# A nanobody interface on a DNA binding HTH domain-containing protein

The surface considered here belongs to a DNA binding HTH domain-containing protein and brings together strand residues, a short stretch of helix and the C-terminal tail. The binder is a nanobody (VHH). All structures are predicted, and every change in binding is a computational model's assessment of those structures, with nothing measured.

Target sequence: MLKTKSIQVCTVADVLVKTRGNQLQAAKILGIHRGSLFNWIKAGIEKEKLVRVEIHGDFEEKLTVINH

Starting nanobody: QVQLQESGGGLVQPGGSLRLSCAASGRLDSDDISSWFRQAPGKEREFVAVAIWGDGETFYADSVQGRFTVSRDDAKNTVYLQMNSLKPEDTAVYYCAIVVRRDPGPSREYWGQGTQVTVSA

Computed backbone of the complex, before any changes:
């Protein structure tokens, strides 16, 4: 049987909190270019960048910026 | 280019319902992403709801889950936010945003000017 995946939404700002402001780590987790993340933070729009969180089974999260 | 116009806001009693509309001037694609944000006085804009139309998936902020529903009428190029069981805490200016996926190139994000929702006894 395939495991049911669980999907949630958060913001890029939420990911930055989780990494304690580490932009390089946050960009890696989000699978985006760090330059894009830097520009969003400089513009103050990271709270408006939505992140799809896919949880597969017990242990793997996949994060994707939805409105990128 | 897409221009967005929200409407349907107003004054409503707690427990009441409103349906917000977001009319698009350009053609909406089945792969577009529609979202709603809101901003209360003195607060930062916050996420309310998002619909990923290509996947048929919708997501809601915890504070509105089960009370708000996003839908779309393709014939009218209009996205809706149905708001039920409204609370004073839902008082805010509501904004719609649509992300148009481009290939090649970066996606384009369009915003409306907002519509006021006031929930007061």
């Amino acid at each position: 049987m395939l495991k049911t995946k669980s999907i949630q939404v958060c913001t890029v700002a939420d990911v930055l909190v989780k990494t304690r402001g580490n932009q390089l780590q946050a960009a890696k987790i989000l699978g985006i270019h760090r330059g894009s993340l830097f520009n969003w933070i400089k513009a103050g729009i990271e709270k408006e960048k939505l992140v799809r969180v896919e949880i597969h089974g017990d242990f793997e999260e996949k994060l994707t910026v939805i409105n990128h | 280019q897409v221009q967005l116009q929200e409407s349907g806001g107003g004054l409503v009693q707690p427990g009441g319902s409103l349906r917000l509309s977001c009319a698009a001037s350009g053609r909406l694609d089945s792969d577009d992403i529609s979202s709603w944000f809101r901003q209360a006085p003195g607060k930062e804009r916050e996420f309310v709801a998002v619909a990923i139309w290509g996947d048929g998936e919708t997501f809601y902020a915890d504070s509105v889950q089960g009370r708000f529903t996003v839908s779309r009428d393709d014939a009218k190029n209009t996205v809706y936010l149905q708001m039920n069981s409204l609370k004073p805490e839902d008082t805010a200016v509501y904004y719609c945003a649509i992300v148009v996926r481009r290939d090649p190139g970066p996606s384009r994000e369009y915003w409306g000017q907002g519509t006021q929702v006031t929930v007061s006894a």

Residues are numbered sequentially along each chain, without an antibody numbering scheme. On the target, I7, V9, L50 and R52 lie in strands, K47 and E48 are helical, and K49, I66, N67 and H68 lie in loops. The starting nanobody cannot be placed reliably on the target. Each round makes one swap in the working design, the best sequence found up to that point.

## CDR3 position 109 and CDR2 position 59

Round 1 models E109->D in CDR3, and the swap appears to leave binding about the same. The side chain is shorter by one methylene but still acidic. The complex is uncertain with either residue, and the starting sequence remains the working design.

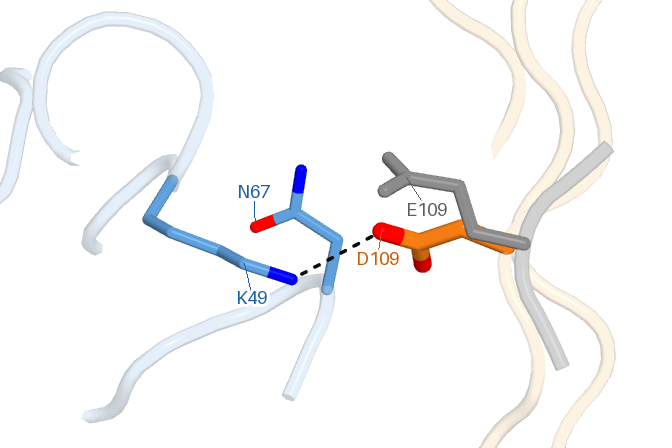
E109->D is shown with the old side chain in gray, the new one in orange, and target K49 and N67 in blue. Dashes in these pictures mark polar contacts in a single prediction; the text follows the consensus of the predictions, so the two can differ.

Compared with the working design, the binder carrying F59->I in round 2 shows little change in predicted affinity. A branched aliphatic group replaces an aromatic ring in CDR2. Since neither version docks convincingly, the comparison says little about what this position prefers, and F59 stays.

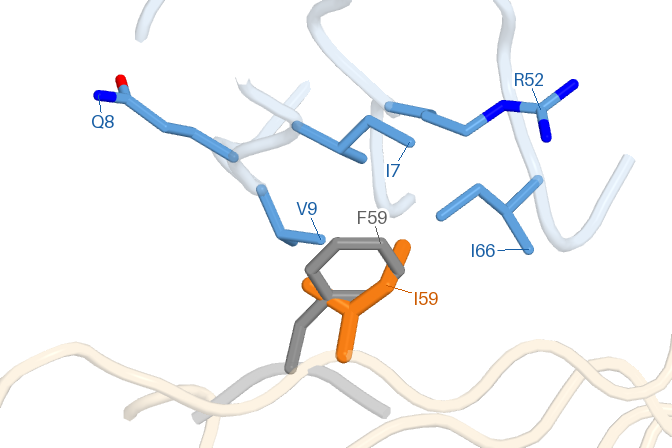
F59->I is shown with target I7, Q8, V9, R52 and I66.

According to the model, E109->H in round 3 likely enhances binding. The nanobody now takes a defined position, in which H109 lightly contacts target K49, N67 and H68. Histidine removes the negative charge that both glutamate and aspartate carry, and offers a ring that can donate or accept hydrogen bonds. It may therefore suit the polar end of the target chain better than either acid. H109 enters the working design.

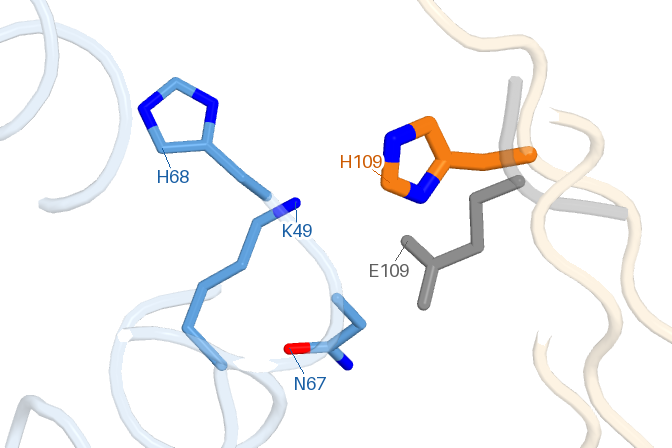
E109->H is shown with target K49, N67 and H68.

Round 4 models H109->I, which appears to impair binding severely. The light contacts with target K49, N67 and H68 give way to an uncertain complex. Isoleucine also lacks a negative charge, so removing the acid is probably not enough, and histidine's polarity or flat shape seems to matter. H109 is retained.

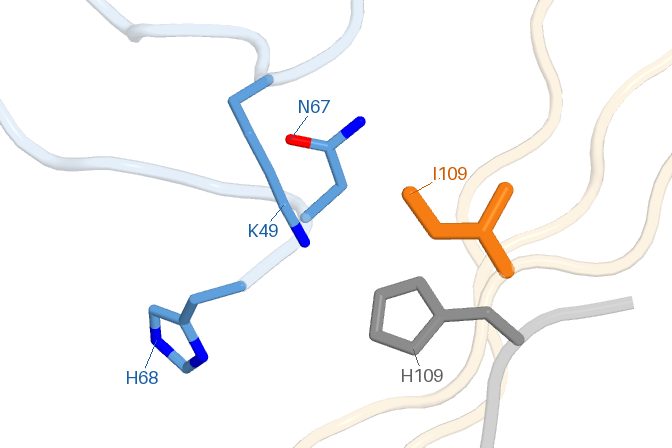
H109->I is shown beside target K49, N67 and H68.

## Around target L50, I66 and N67

Relative to the working design, the binder with V50->L in round 5 shows a large loss of predicted affinity. Binder V50, in CDR2, rests against target L50 and I66, whereas the leucine variant has no dependable placement. Both residues are hydrophobic, which suggests that leucine's extra length or different branching fits poorly here. Valine stays.

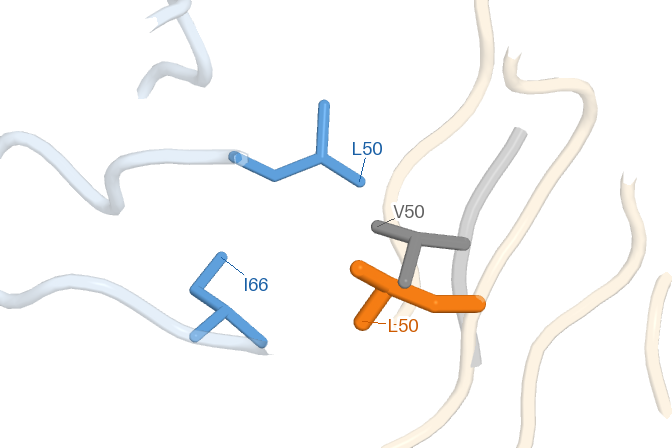
Binder V50->L is shown with target L50 and I66.

The model indicates that V99->I in round 6 likely weakens binding greatly. V99 in CDR3 only grazes target N67, yet with one more carbon the docking becomes unreliable. There may be little spare room beside the target's tail, or the larger residue may disturb CDR3 itself. The swap is dropped.

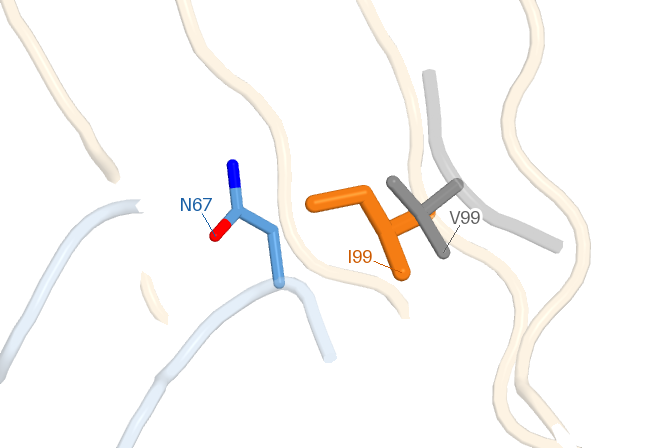
V99->I is shown next to target N67.

In round 7 the modeled swap is I33->V in CDR1, and binding appears essentially unaffected. Valine lies against target I66 just as isoleucine does, so the missing carbon seems dispensable for this hydrophobic contact. With no clear gain, the working design keeps I33.

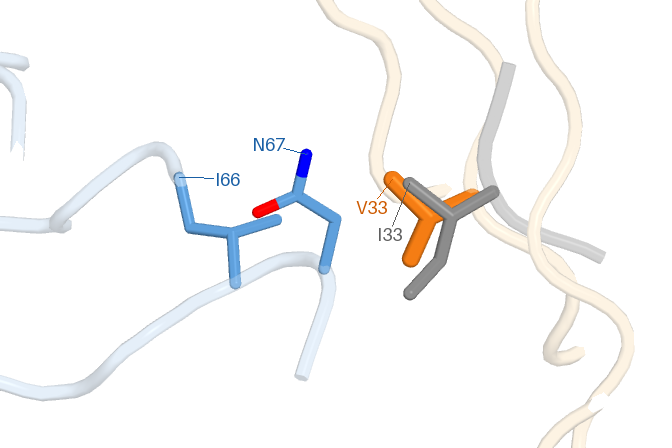
I33->V is shown with target I66 and N67.

Against the working design, the binder carrying S35->F in round 8 shows a steep fall in predicted affinity. The small CDR1 serine makes marginal contact with target L50, and with phenylalanine the interface is no longer well defined. Although a ring could in principle pair well with leucine, it probably needs more space than this site offers. S35 stays.

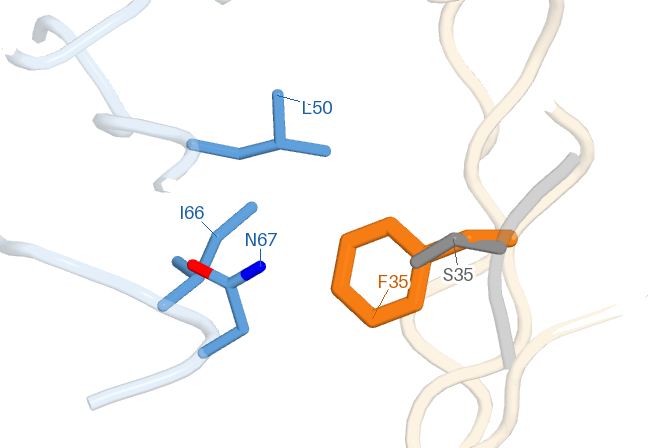
S35->F is shown with target L50, I66 and N67.

By the model's account, V50->Y in round 9 likely diminishes binding sharply. Valine's contacts with target L50 and I66 are replaced by no trustworthy arrangement. As with leucine, a larger side chain seems hard to accommodate against this hydrophobic pair, and the swap is set aside.

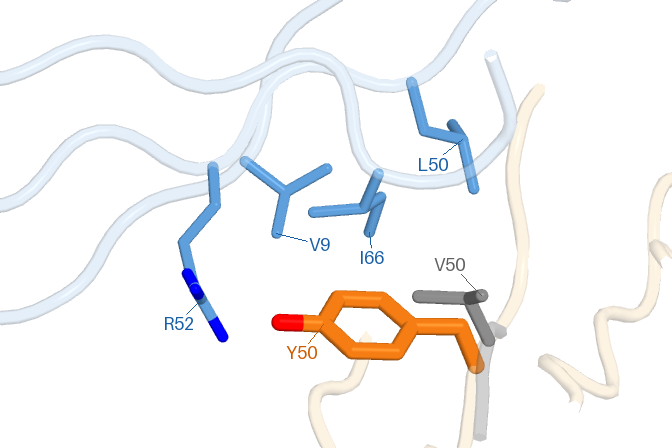
Binder V50->Y is shown with target V9, L50, R52 and I66.

Round 10 models I33->R, which appears to weaken binding greatly. Isoleucine supplies a nonpolar partner for target I66, while the arginine variant cannot be positioned with confidence. Given that valine is tolerated, the likely difficulty is a long, charged side chain where a compact hydrophobic one fits. I33 remains.

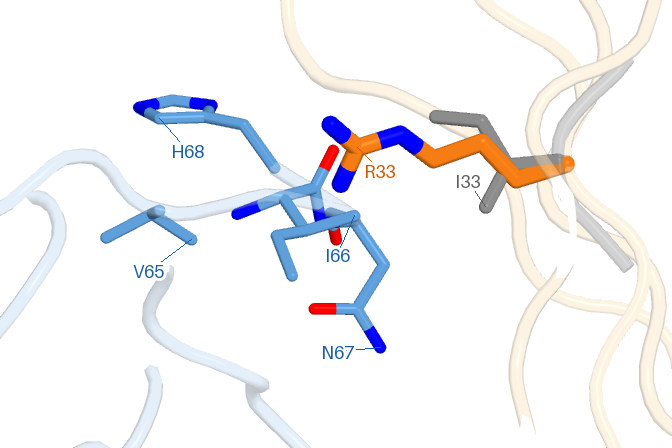
I33->R is laid onto the earlier design's pose, with target V65, I66, N67 and H68.

Compared with the working design, the binder carrying D32->Y in round 11 shows a gain in predicted affinity. Neither residue at this CDR1 position keeps a consistent contact with the target, so the contacts do not explain the result. An indirect effect on loop shape or charge is possible. Y32 is carried forward alongside H109.

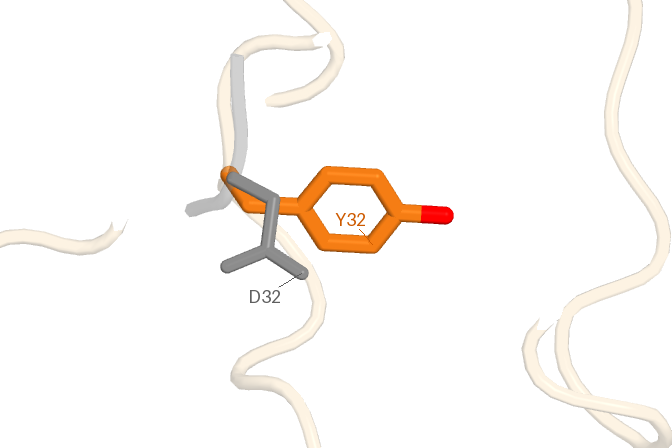
D32->Y is shown with no target residue close enough to be drawn.

Round 12 returns to V99->I, now with Y32 present, and the model suggests that it greatly diminishes binding. In this background V99 sits more firmly against target N67, but isoleucine again leaves the complex unresolved. The same result in two backgrounds supports a tight size limit, and V99 is kept.

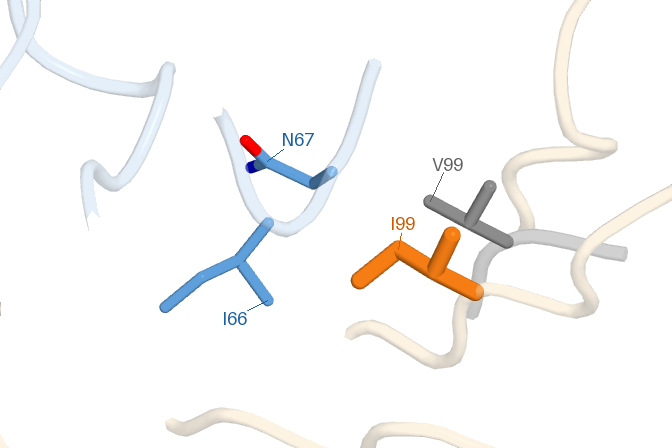
V99->I is shown with target I66 and N67.

Round 13 models V50->Y in the Y32 background, and it appears to impair binding. This time the complex stays defined: tyrosine keeps the contacts with target L50 and I66 and reaches target V9, while binder F59 gains a contact with target Q8. A wider set of contacts is thus not necessarily a better fit, perhaps because making room for the ring strains the surrounding interface. V50 stays.

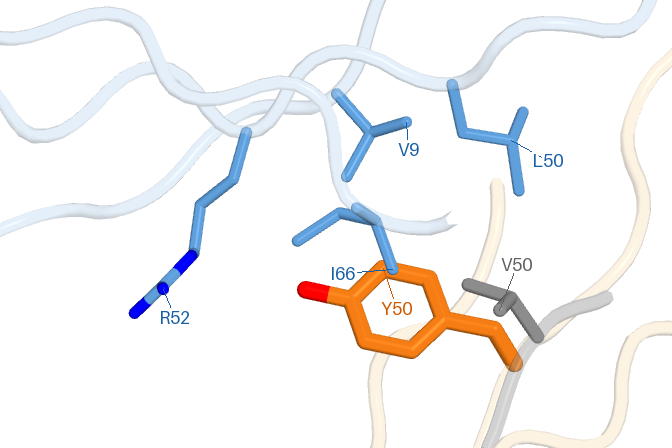
Binder V50->Y is shown among target V9, L50, R52 and I66.

Relative to the working design, the binder with S35->Y in round 14 shows a large loss of predicted affinity. Serine's glancing contact with target L50 gives way to an unsettled complex. Tyrosine retains a hydroxyl yet fares much as phenylalanine does, which points to bulk as the likely problem. The swap is discarded.

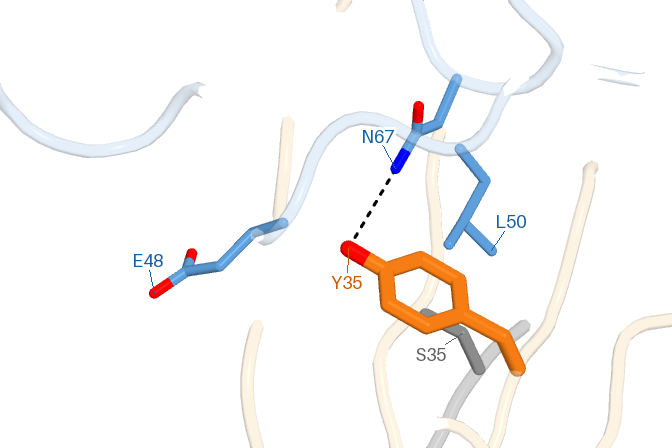
S35->Y is shown with target E48, L50 and N67.

## The target's strand face and its neighbors

According to the model, F59->P in round 15 likely weakens binding severely. In the working design, F59 covers target I7 and V9, but the proline variant finds no reliable position. Proline removes the aromatic surface and constrains the backbone, and either change could undo this hydrophobic contact. F59 is retained.

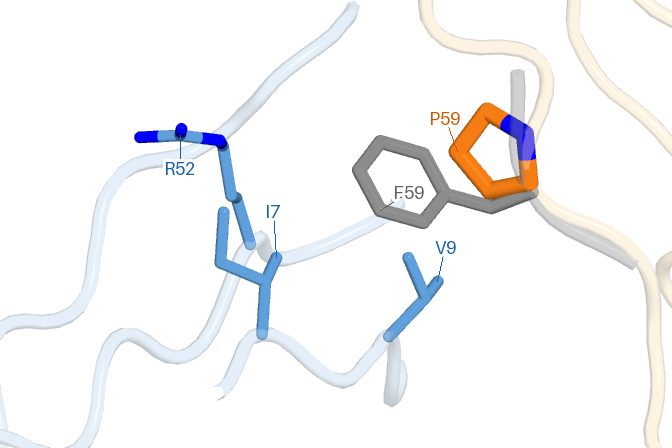
F59->P is laid onto the earlier design's pose, with target I7, V9 and R52.

Round 16 models S35->R, which appears to impair binding greatly. Where serine brushes target L50, arginine leaves the docking uncertain. A flexible, charged residue now joins the two aromatics in faring poorly, and their shared size is the simplest explanation. The working design keeps S35.

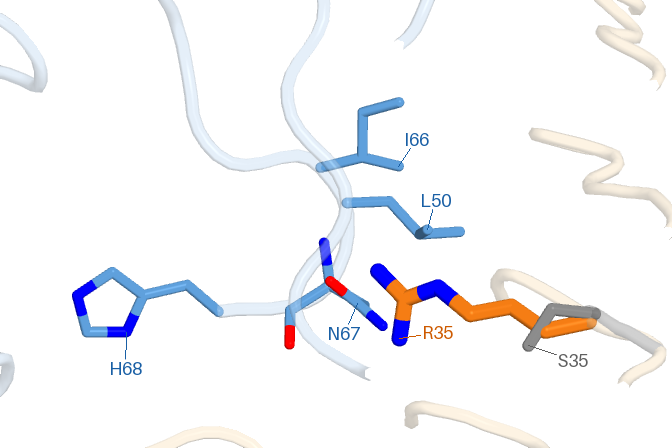
S35->R is laid onto the earlier design's pose, with target L50, I66, N67 and H68.

Against the working design, the binder carrying F59->Y in round 17 shows about the same predicted affinity. Tyrosine lies over target I7 and V9 as phenylalanine does. The ring presumably provides the contact in both, with the hydroxyl adding little, and the swap is not adopted.

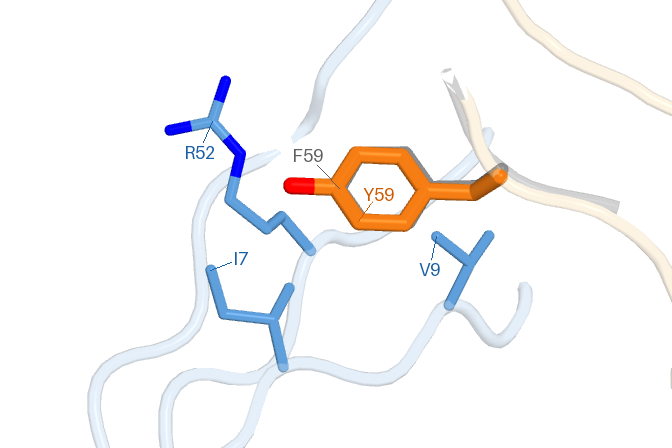
F59->Y is shown with target I7, V9 and R52.

The model indicates that F59->L in round 18 likely enhances binding greatly. Leucine preserves the contacts with target I7 and V9 and adds one with target R52, which binder E57 now meets as well. A smaller, nonplanar hydrophobic group may let CDR2 settle closer to the strands, bringing the acidic E57 up to the arginine. The similar isoleucine in round 2 belongs to a design with no defined complex, so the two cannot be compared directly. L59 joins the working design.

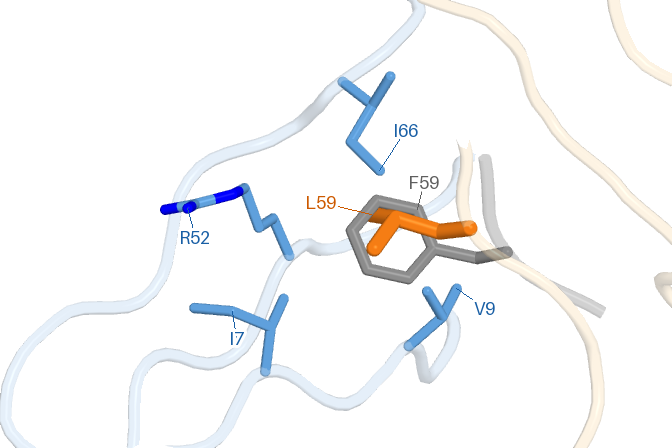
F59->L is shown with target I7, V9, R52 and I66.

Round 19 models I52->T in CDR2, and it appears to weaken binding sharply. Binder I52 fits closely against target I66, whereas threonine makes only faint contact. Threonine is similarly branched but smaller and polar, so the loss plausibly reflects poorer hydrophobic cover of target I66. I52 stays.

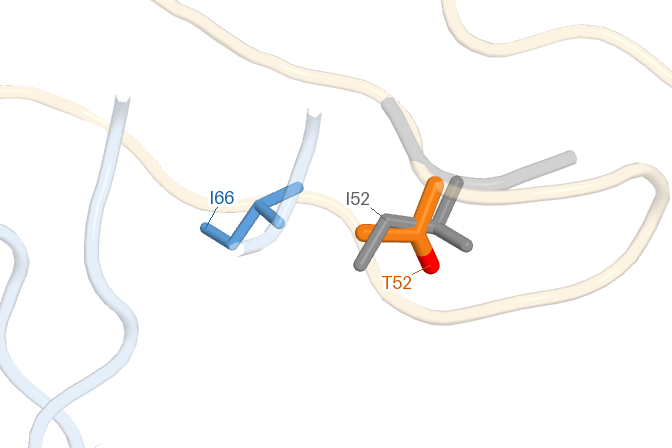
Binder I52->T is shown with target I66.

## The interface as a whole

The best design overall is that of round 18, which carries D32->Y/F59->L/E109->H. It is predicted to bind far better than the starting nanobody, and its interface is modeled with confidence.

Final nanobody: QVQLQESGGGLVQPGGSLRLSCAASGRLDSDYISSWFRQAPGKEREFVAVAIWGDGETLYADSVQGRFTVSRDDAKNTVYLQMNSLKPEDTAVYYCAIVVRRDPGPSRHYWGQGTQVTVSA

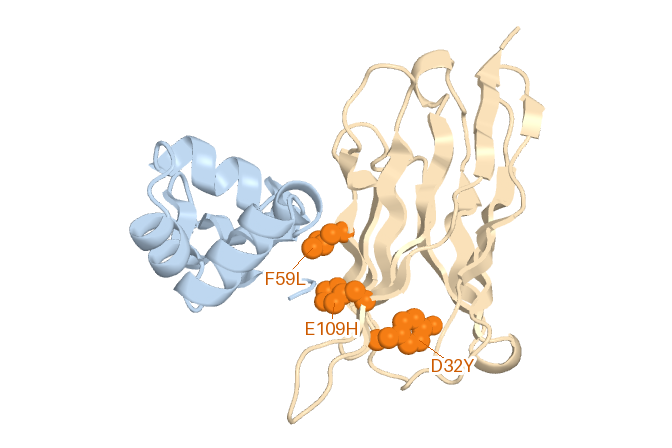
The final complex is shown with the target in pale blue, the binder in pale orange and the side chains of D32->Y/F59->L/E109->H as orange spheres.

The predictions favor a hydrophobic center built from modestly sized side chains. Binder I33, V50 and I52 gather around target I66, with V50 also meeting target L50. Position 33 accepts isoleucine or valine, while valine at 50 and isoleucine at 52 are the best of the residues tried. At binder position 59, leucine is preferred over the aromatics against target I7, V9 and R52. The framework extends this surface, although no round tests its contribution: binder F37 meets target E48 and L50, binder F47 meets target V9 and L50, and binder W111 meets target E48.

Around that center, the favored design places V99 against target N67 and uses H109 to form a hydrogen bond with the backbone of target H68. Its charges complement the target's, with modeled salt bridges from binder E44, R45 and E57 to target K47, E48 and R52, respectively. Tyrosine is favored over aspartate at binder position 32, despite having no stable partner on the target.

The predictions argue against enlarging binder S35, V50 or V99, and against arginine at 33, threonine at 52, proline at 59, and an acid or isoleucine at 109. What they favor on this target is compact nonpolar side chains over the strands and I66, a small residue at binder position 35, and a histidine facing the end of the target chain.